The target is the LpdD-like chaperone-like domain-containing protein from Paenibacillus.

Target sequence: MFEQTILPCAGHQIMFSMVSQGEDLCVTIAGGEKPHIGAVALAQVRPSLADPSQFSASVSVLTLLGHKEDEIAKHVAHKLAVATRGNVVVSCGVHIDDATVAQLIEIDQVIRSWCDTFIDKLSS

Starting binder sequence: SQQEEENRRQIRTLEIVIGIMKRRIAVLERKYARGEQAEAAAQYIEWNSGIVRILEAILREKRAQ

Backbone model:
């Protein structure tokens, strides 16, 4: 599967590119004024430690440029690994020079909303 | 030490990530290089190959330490 989605965000655009084969998924989240790599997260699905009948994921993050991109990359990777029951790589780089607090909040919300919508589509 | 363990963890993470990304790039080169998604596939390949090159450089540096 190979899909792309472009969403408006904070006066700019964010591109979501998804490539899967088998249980592995790669997601690229890029946008803003000049897209770059801020963070890469790896989520590896496993049984939940608290309830082995449920799935969770072990998440590792590689911070390159962006601290906020760390947290959102981890979040998306974890949720997608649980939902797909597979390993997920998320690369995230959304950059706006001198971004306002409102713009940073909108970026976070758009990415989280996209993730939930994408997971809902996998279920249908 | 915590530093040595963290460095080893980052090396393992880089190896797994690079492997997954290269396999996904190969999927696009084989299955999507022609047809209606070819332009999008080429853009993905260019962007993500750049990411792989950066990650490989980081991996080389960490292995040398």

None of these binders has been made or assayed; all structures and binding effects are predictions.

## Candidate 1

Changing the binder's alanine 40 to histidine and isoleucine 51 to tryptophan, both in helix 2, sharply decreases predicted affinity. His40 keeps alanine's contact with the target's Phe2 and adds a hydrogen bond to Gln4. Trp51 reaches beyond the target's Ile37 to Ala39, Val40 and Ser91, but binder Met21 loses target Val89. The larger rings may displace helix 1, so more contacts need not mean a better fit.

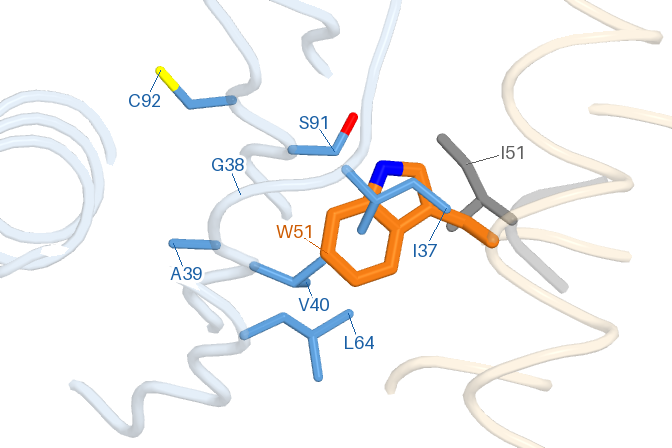
Isoleucine 51 to tryptophan near target Ile37, Val40 and Ser91, with the old side chain gray, the new one orange and the target blue. In every panel, a dashed line is a polar contact in that particular model; the text follows the consensus of the predictions, so the two can differ.

## Candidate 2

With arginine 23 to glutamine, leucine 28 to phenylalanine and alanine 41 to leucine, the binder badly underperforms in silico. Originally, Leu28 rests against the target's Phe2 and Val19, while Arg23 and Ala41 only graze the target. The edited binder cannot be placed reliably, so crowding around Phe2 is only a guess.

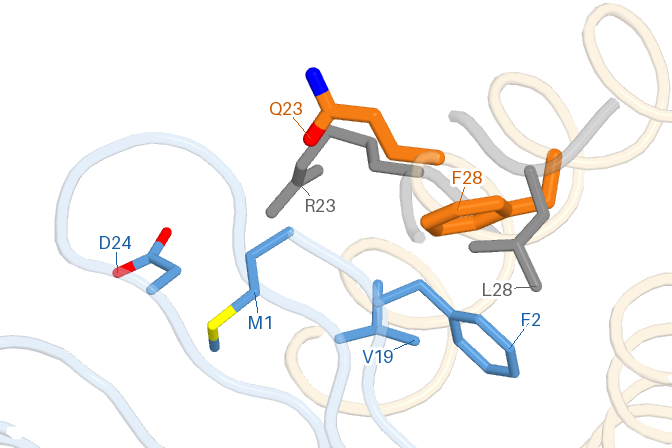
Leucine 28 to phenylalanine and arginine 23 to glutamine, with target Phe2, Val19 and Asp24.

## Candidate 3

Lysine 31 to tyrosine, together with isoleucine 54 to threonine, is expected to enhance affinity. Lys31 and Ile54 skim the target's Gln21 and Ile37, respectively, and neither replacement makes a lasting contact, leaving the gain unexplained. Both edits are carried forward as the baseline, the best design so far.

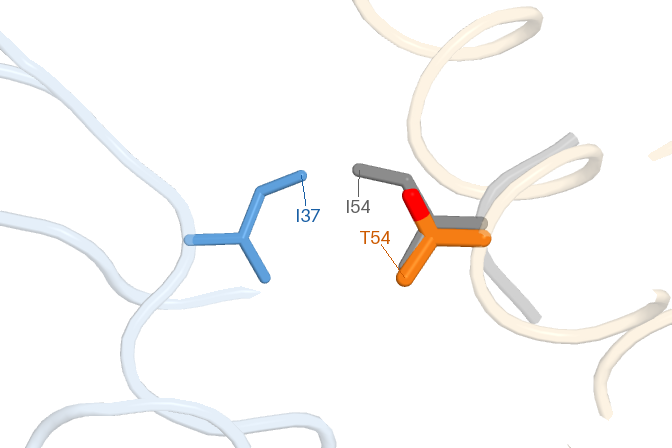
Isoleucine 54 to threonine beside target Ile37.

## Candidate 4

The modelled interface deteriorates severely with alanine 41 to tryptophan and leucine 55 to threonine. In the baseline, Ala41 lies just within reach of the target's Phe2, and Leu55 of Leu62 and Leu64. No dependable binding geometry emerges. Either a bulky ring or a polar group in these hydrophobic surroundings could be responsible.

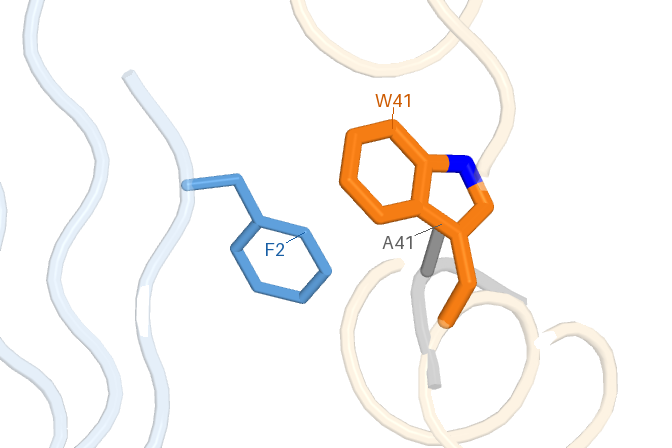
Alanine 41 to tryptophan near target Phe2, laid onto the earlier design's pose.

## Candidate 5

Leucine 55 to valine, on its own, greatly decreases predicted affinity. The shorter, branched side chain still brushes the target's Leu62 but no longer Leu64, and binder Thr13 loses its contact with Leu62. Despite its faint contacts, leucine's shape may help position both helices at this end of the site.

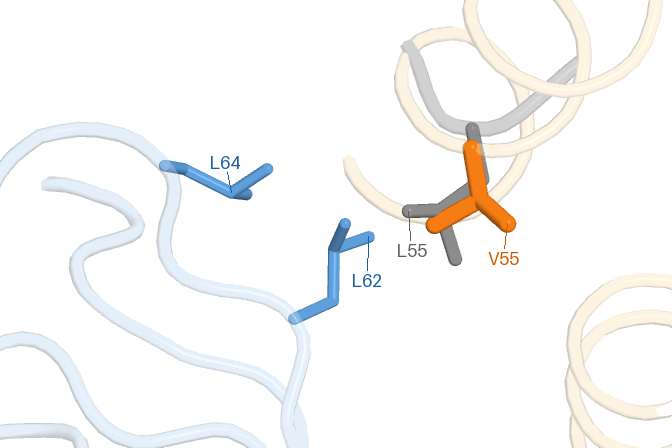
Leucine 55 to valine, with target Leu62 and Leu64.

## Candidate 6

The combination of alanine 40 to valine, isoleucine 51 to valine and leucine 55 to methionine underperforms in silico. Binder Val40 adds the target's Gln4 to its Phe2 contact, Val51 retains Ile37, and Met55 trades leucine's marginal contacts for the target's Val40. These mostly added contacts do not account for the decline.

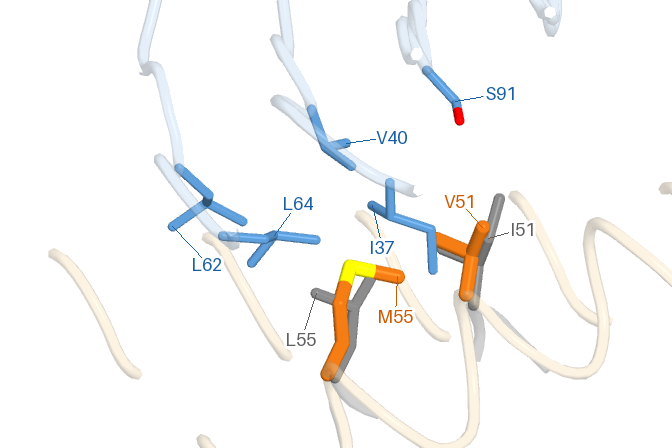
Isoleucine 51 to valine and leucine 55 to methionine, among target Ile37, Val40, Leu62 and Leu64.

## Candidate 7

Isoleucine 16 to aspartate, arginine 23 to glutamine and leucine 55 to isoleucine are together expected to reduce affinity substantially. Ile16 in helix 1 covers the target's Leu42, whereas the charged Asp16, a poor partner for leucine, hardly reaches it. Gln23 and Ile55 hold no persistent contacts, and binder Thr13 slips from target Ser60 and Leu62. This hydrophobic patch seems to loosen, though no single edit can be blamed.

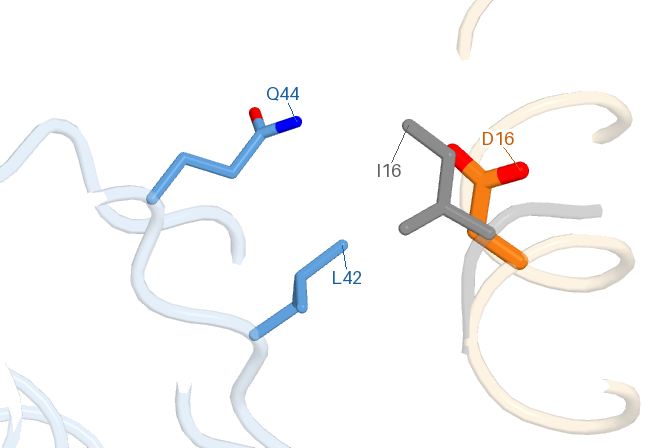
Isoleucine 16 to aspartate, with target Leu42 and Gln44.

## Candidate 8

On changing glutamine 37 to tyrosine, in the loop between the helices, the modelled interface deteriorates markedly. Gln37 both touches the target's Phe2 and hydrogen-bonds to its backbone; tyrosine keeps only the touch. Binder Tyr31 also replaces Tyr32 against Phe2, suggesting that the added ring disturbs the local arrangement.

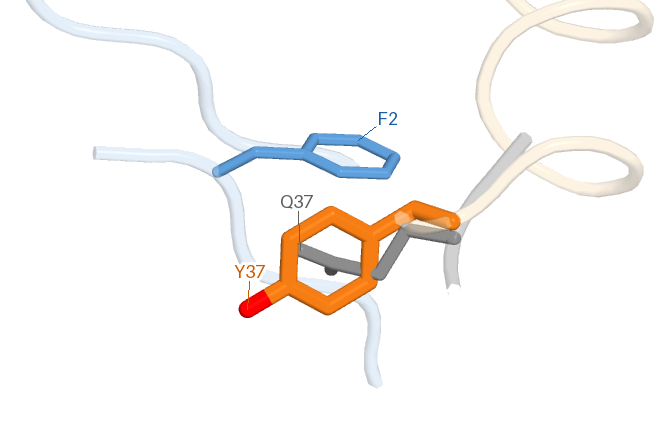
Glutamine 37 to tyrosine beside target Phe2.

## Candidate 9

Predicted affinity decreases steeply with threonine 13 to tyrosine, valine 27 to leucine and alanine 40 to tryptophan. Baseline Thr13 nestles among the target's Leu42, Ser60 and Leu62, while Val27 meets Gln21 and Ala40 meets Phe2. The candidate's placement is too uncertain to read contacts from, but enlarging all three plausibly overfills the interface.

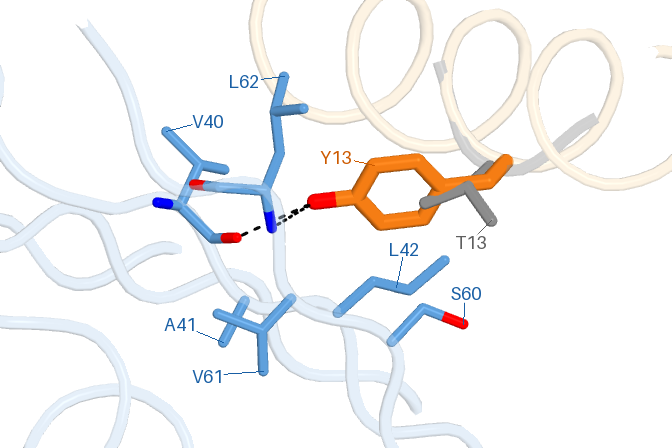
Threonine 13 to tyrosine, with target Leu42, Ser60 and Leu62.

## Candidate 10

Pairing arginine 23 to leucine with alanine 41 to isoleucine yields a binder that underperforms in silico by a wide margin. Leu23 gives up arginine's light contact with the target's Gln21, while Ile41 engages Phe2 more fully than alanine does. Binder Met21 loses target Val89, and Arg24 loses its hydrogen bond to the backbone of target Asp24. Extra bulk at Phe2 may come at helix 1's expense.

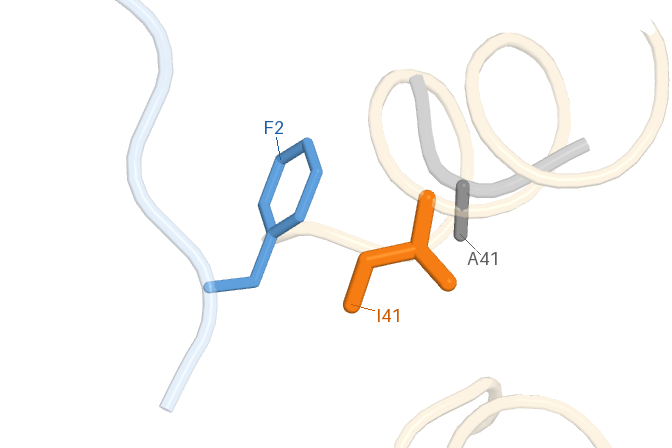
Alanine 41 to isoleucine next to target Phe2.

## Candidate 11

Valine 27 to alanine is expected to reduce affinity. Valine in helix 1 leans on the target's Gln21, which alanine scarcely reaches. Small contacts form elsewhere, but binder Arg24 again loses its hydrogen bond to the target's Asp24 backbone. Valine's two methyl groups probably fill useful space.

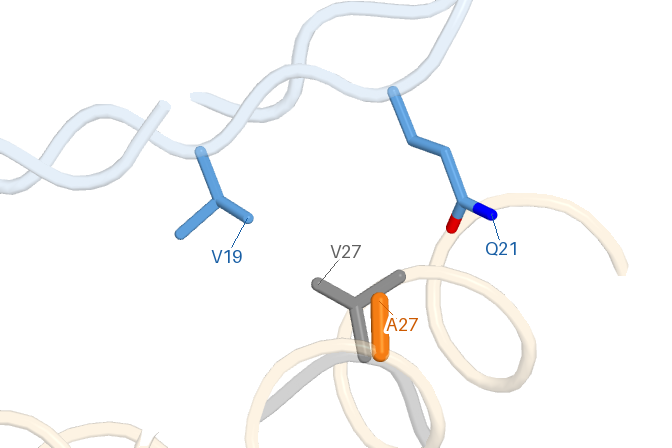
Valine 27 to alanine, with target Val19 and Gln21.

## Candidate 12

The edits leucine 14 to methionine, methionine 21 to valine and leucine 55 to methionine decrease predicted affinity. Met14 preserves contact with the target's Leu62, and Met55 remains peripheral. Met21 extends to the target's Val89, but Val21 only skirts it and Cys26, and binder Arg24 rearranges its hydrogen bonds. Lost hydrophobic reach is one possible cause.

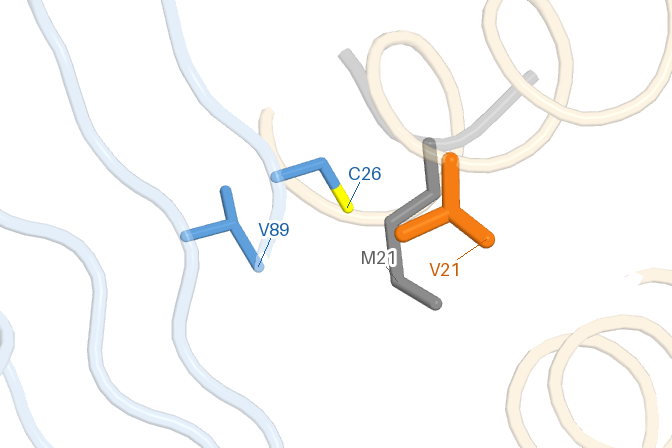
Methionine 21 to valine, with target Cys26 and Val89.

## Candidate 13

With arginine 23 to lysine, leucine 28 to phenylalanine and isoleucine 51 to methionine, the modelled interface deteriorates drastically. Leu28 ordinarily meets the target's Phe2 and Val19, and Ile51 meets Ile37, but this candidate has no trustworthy bound arrangement. Phe28 recurs from candidate 2, making its bulk a suspect, although both candidates also alter position 23.

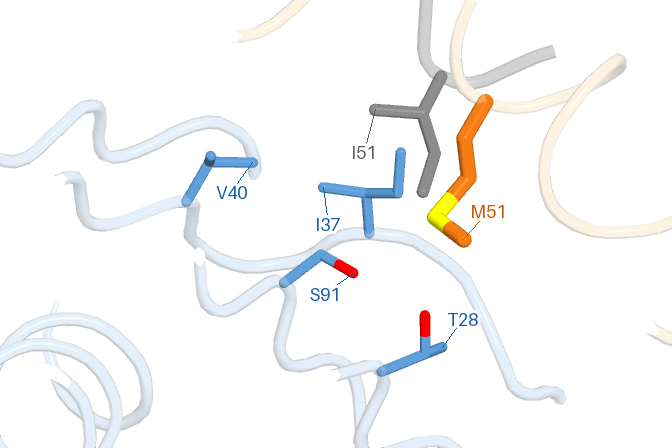
Isoleucine 51 to methionine, with target Thr28, Ile37, Val40 and Ser91.

## Candidate 14

Arginine 24 to alanine outperforms the baseline in silico. Arginine spreads across the target's Val19, Ser20, Gln21, Asp24 and Cys26, with hydrogen bonds to the backbone and a salt bridge to Asp24. Alanine keeps only Val19 and Cys26. However, binder Ile20 now reaches target Asp24, Val27 reaches Val19, and Tyr32 hydrogen-bonds to the Phe2 backbone.

The small side chain may let helix 1 settle closer to the strands, and it avoids the cost of stripping water from a charged group. The edit joins the baseline.

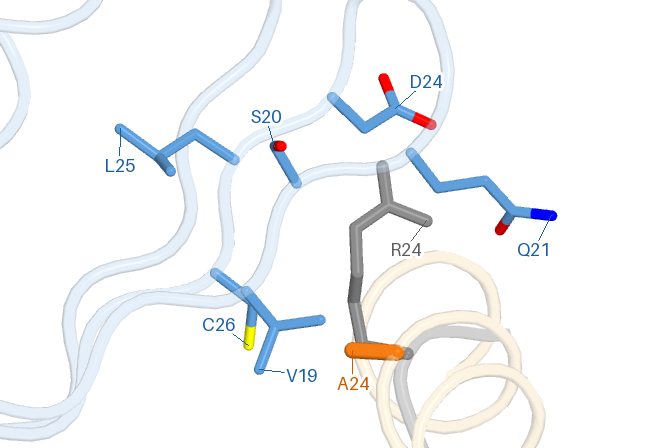
Arginine 24 to alanine, with target Val19, Gln21, Asp24 and Cys26.

## Candidate 15

Predicted affinity increases with leucine 28 to alanine, tyrosine 44 to phenylalanine and asparagine 48 to alanine. Ala28 keeps the target's Phe2 but releases Val19. Phe44 retains tyrosine's contacts with target Phe2, Ser17 and Val19 and adds Thr28, while Ala48 forfeits asparagine's hydrogen bond to Thr28. Binder Tyr31 takes over from Tyr32 at the Phe2 backbone and touches Met1, and Met21 gains target Cys26.

A trimmer, less polar face may suit these strands, though the contributions cannot be separated. All three edits enter the baseline.

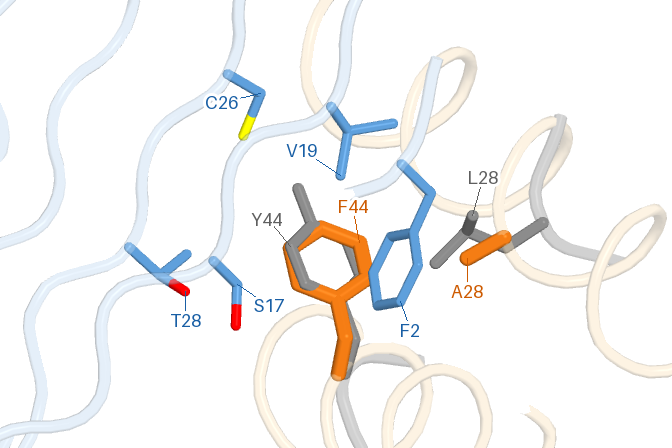
Tyrosine 44 to phenylalanine and leucine 28 to alanine, with target Phe2, Ser17, Val19 and Thr28.

## Candidate 16

Glutamine 37 to methionine, alanine 38 to proline and tryptophan 47 to isoleucine leave predicted affinity essentially unchanged. Met37 touches the target's Phe2 without the hydrogen bond, and position 38 stays off the interface. Trp47 spans the target's Thr28, Ala30, Pro35 and His36, whereas Ile47 merely grazes Met15 and Ala30. These losses may be tolerable or offset, perhaps by binder Phe44 reaching target Cys26. The baseline stands.

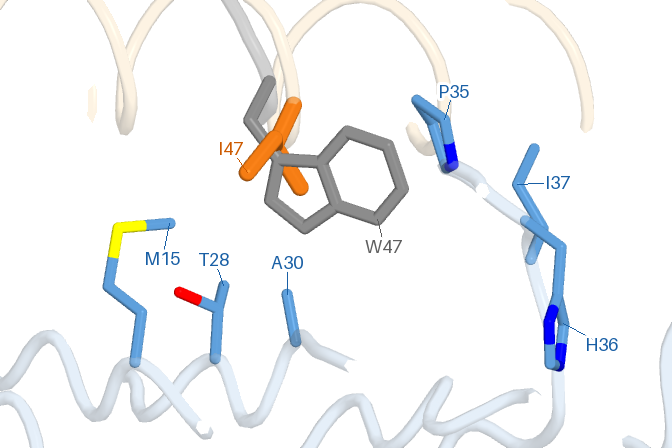
Tryptophan 47 to isoleucine, with target Met15, Thr28, Ala30, Pro35 and His36.

## What this target favors

The best design is candidate 15, which also carries the edits of candidates 3 and 14. Its interface is modelled with confidence, and it far outperforms the starting binder in silico.

Final binder sequence: SQQEEENRRQIRTLEIVIGIMKRAIAVAERYYARGEQAEAAAQFIEWASGIVRTLEAILREKRAQ

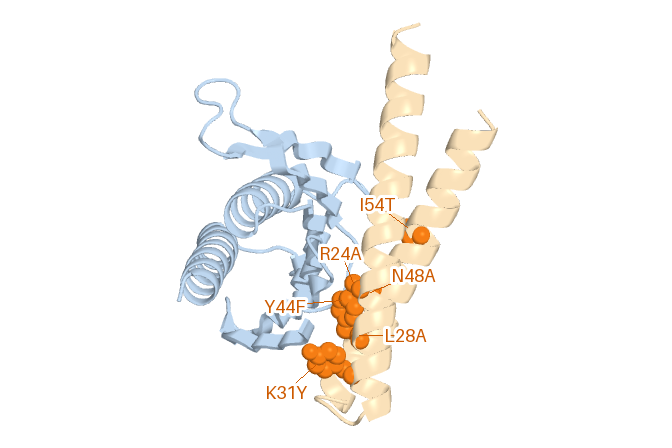
The final complex, with the target pale blue, the binder pale orange and side chains that differ from the start as orange spheres.

The predictions favor a close, mostly hydrophobic fit to the target's strands. On helix 1, compact Thr13 and aliphatic Leu14, Ile16, Val17, Ile20 and Met21 cover the patch around target Val40, Leu42, Leu62 and Val89. Alanine suits position 24, over target Val19 and Cys26, while position 27 prefers valine to alanine. Binder Arg23 ends up forming the salt bridge to target Asp24.

The target's Phe2 is surrounded by the binder's small Ala28, Ala40 and Ala41 and aromatic Tyr31 and Phe44, with Tyr31 and Gln37 hydrogen-bonding to its backbone. Further along helix 2, Ile51 and Thr54 meet target Ile37, and leucine is best retained at 55. Trp47 makes broad contacts but may be replaceable.

The clearest edits to avoid are tyrosine at 37, valine at 55 and alanine at 27. Larger residues at 13, 28, 40 and 41, charge at 16, valine at 21 and replacements at 23 or 51 also fare poorly, though only ever in combination. Throughout, the predictions reward side chains sized to the available space over sheer numbers of contacts.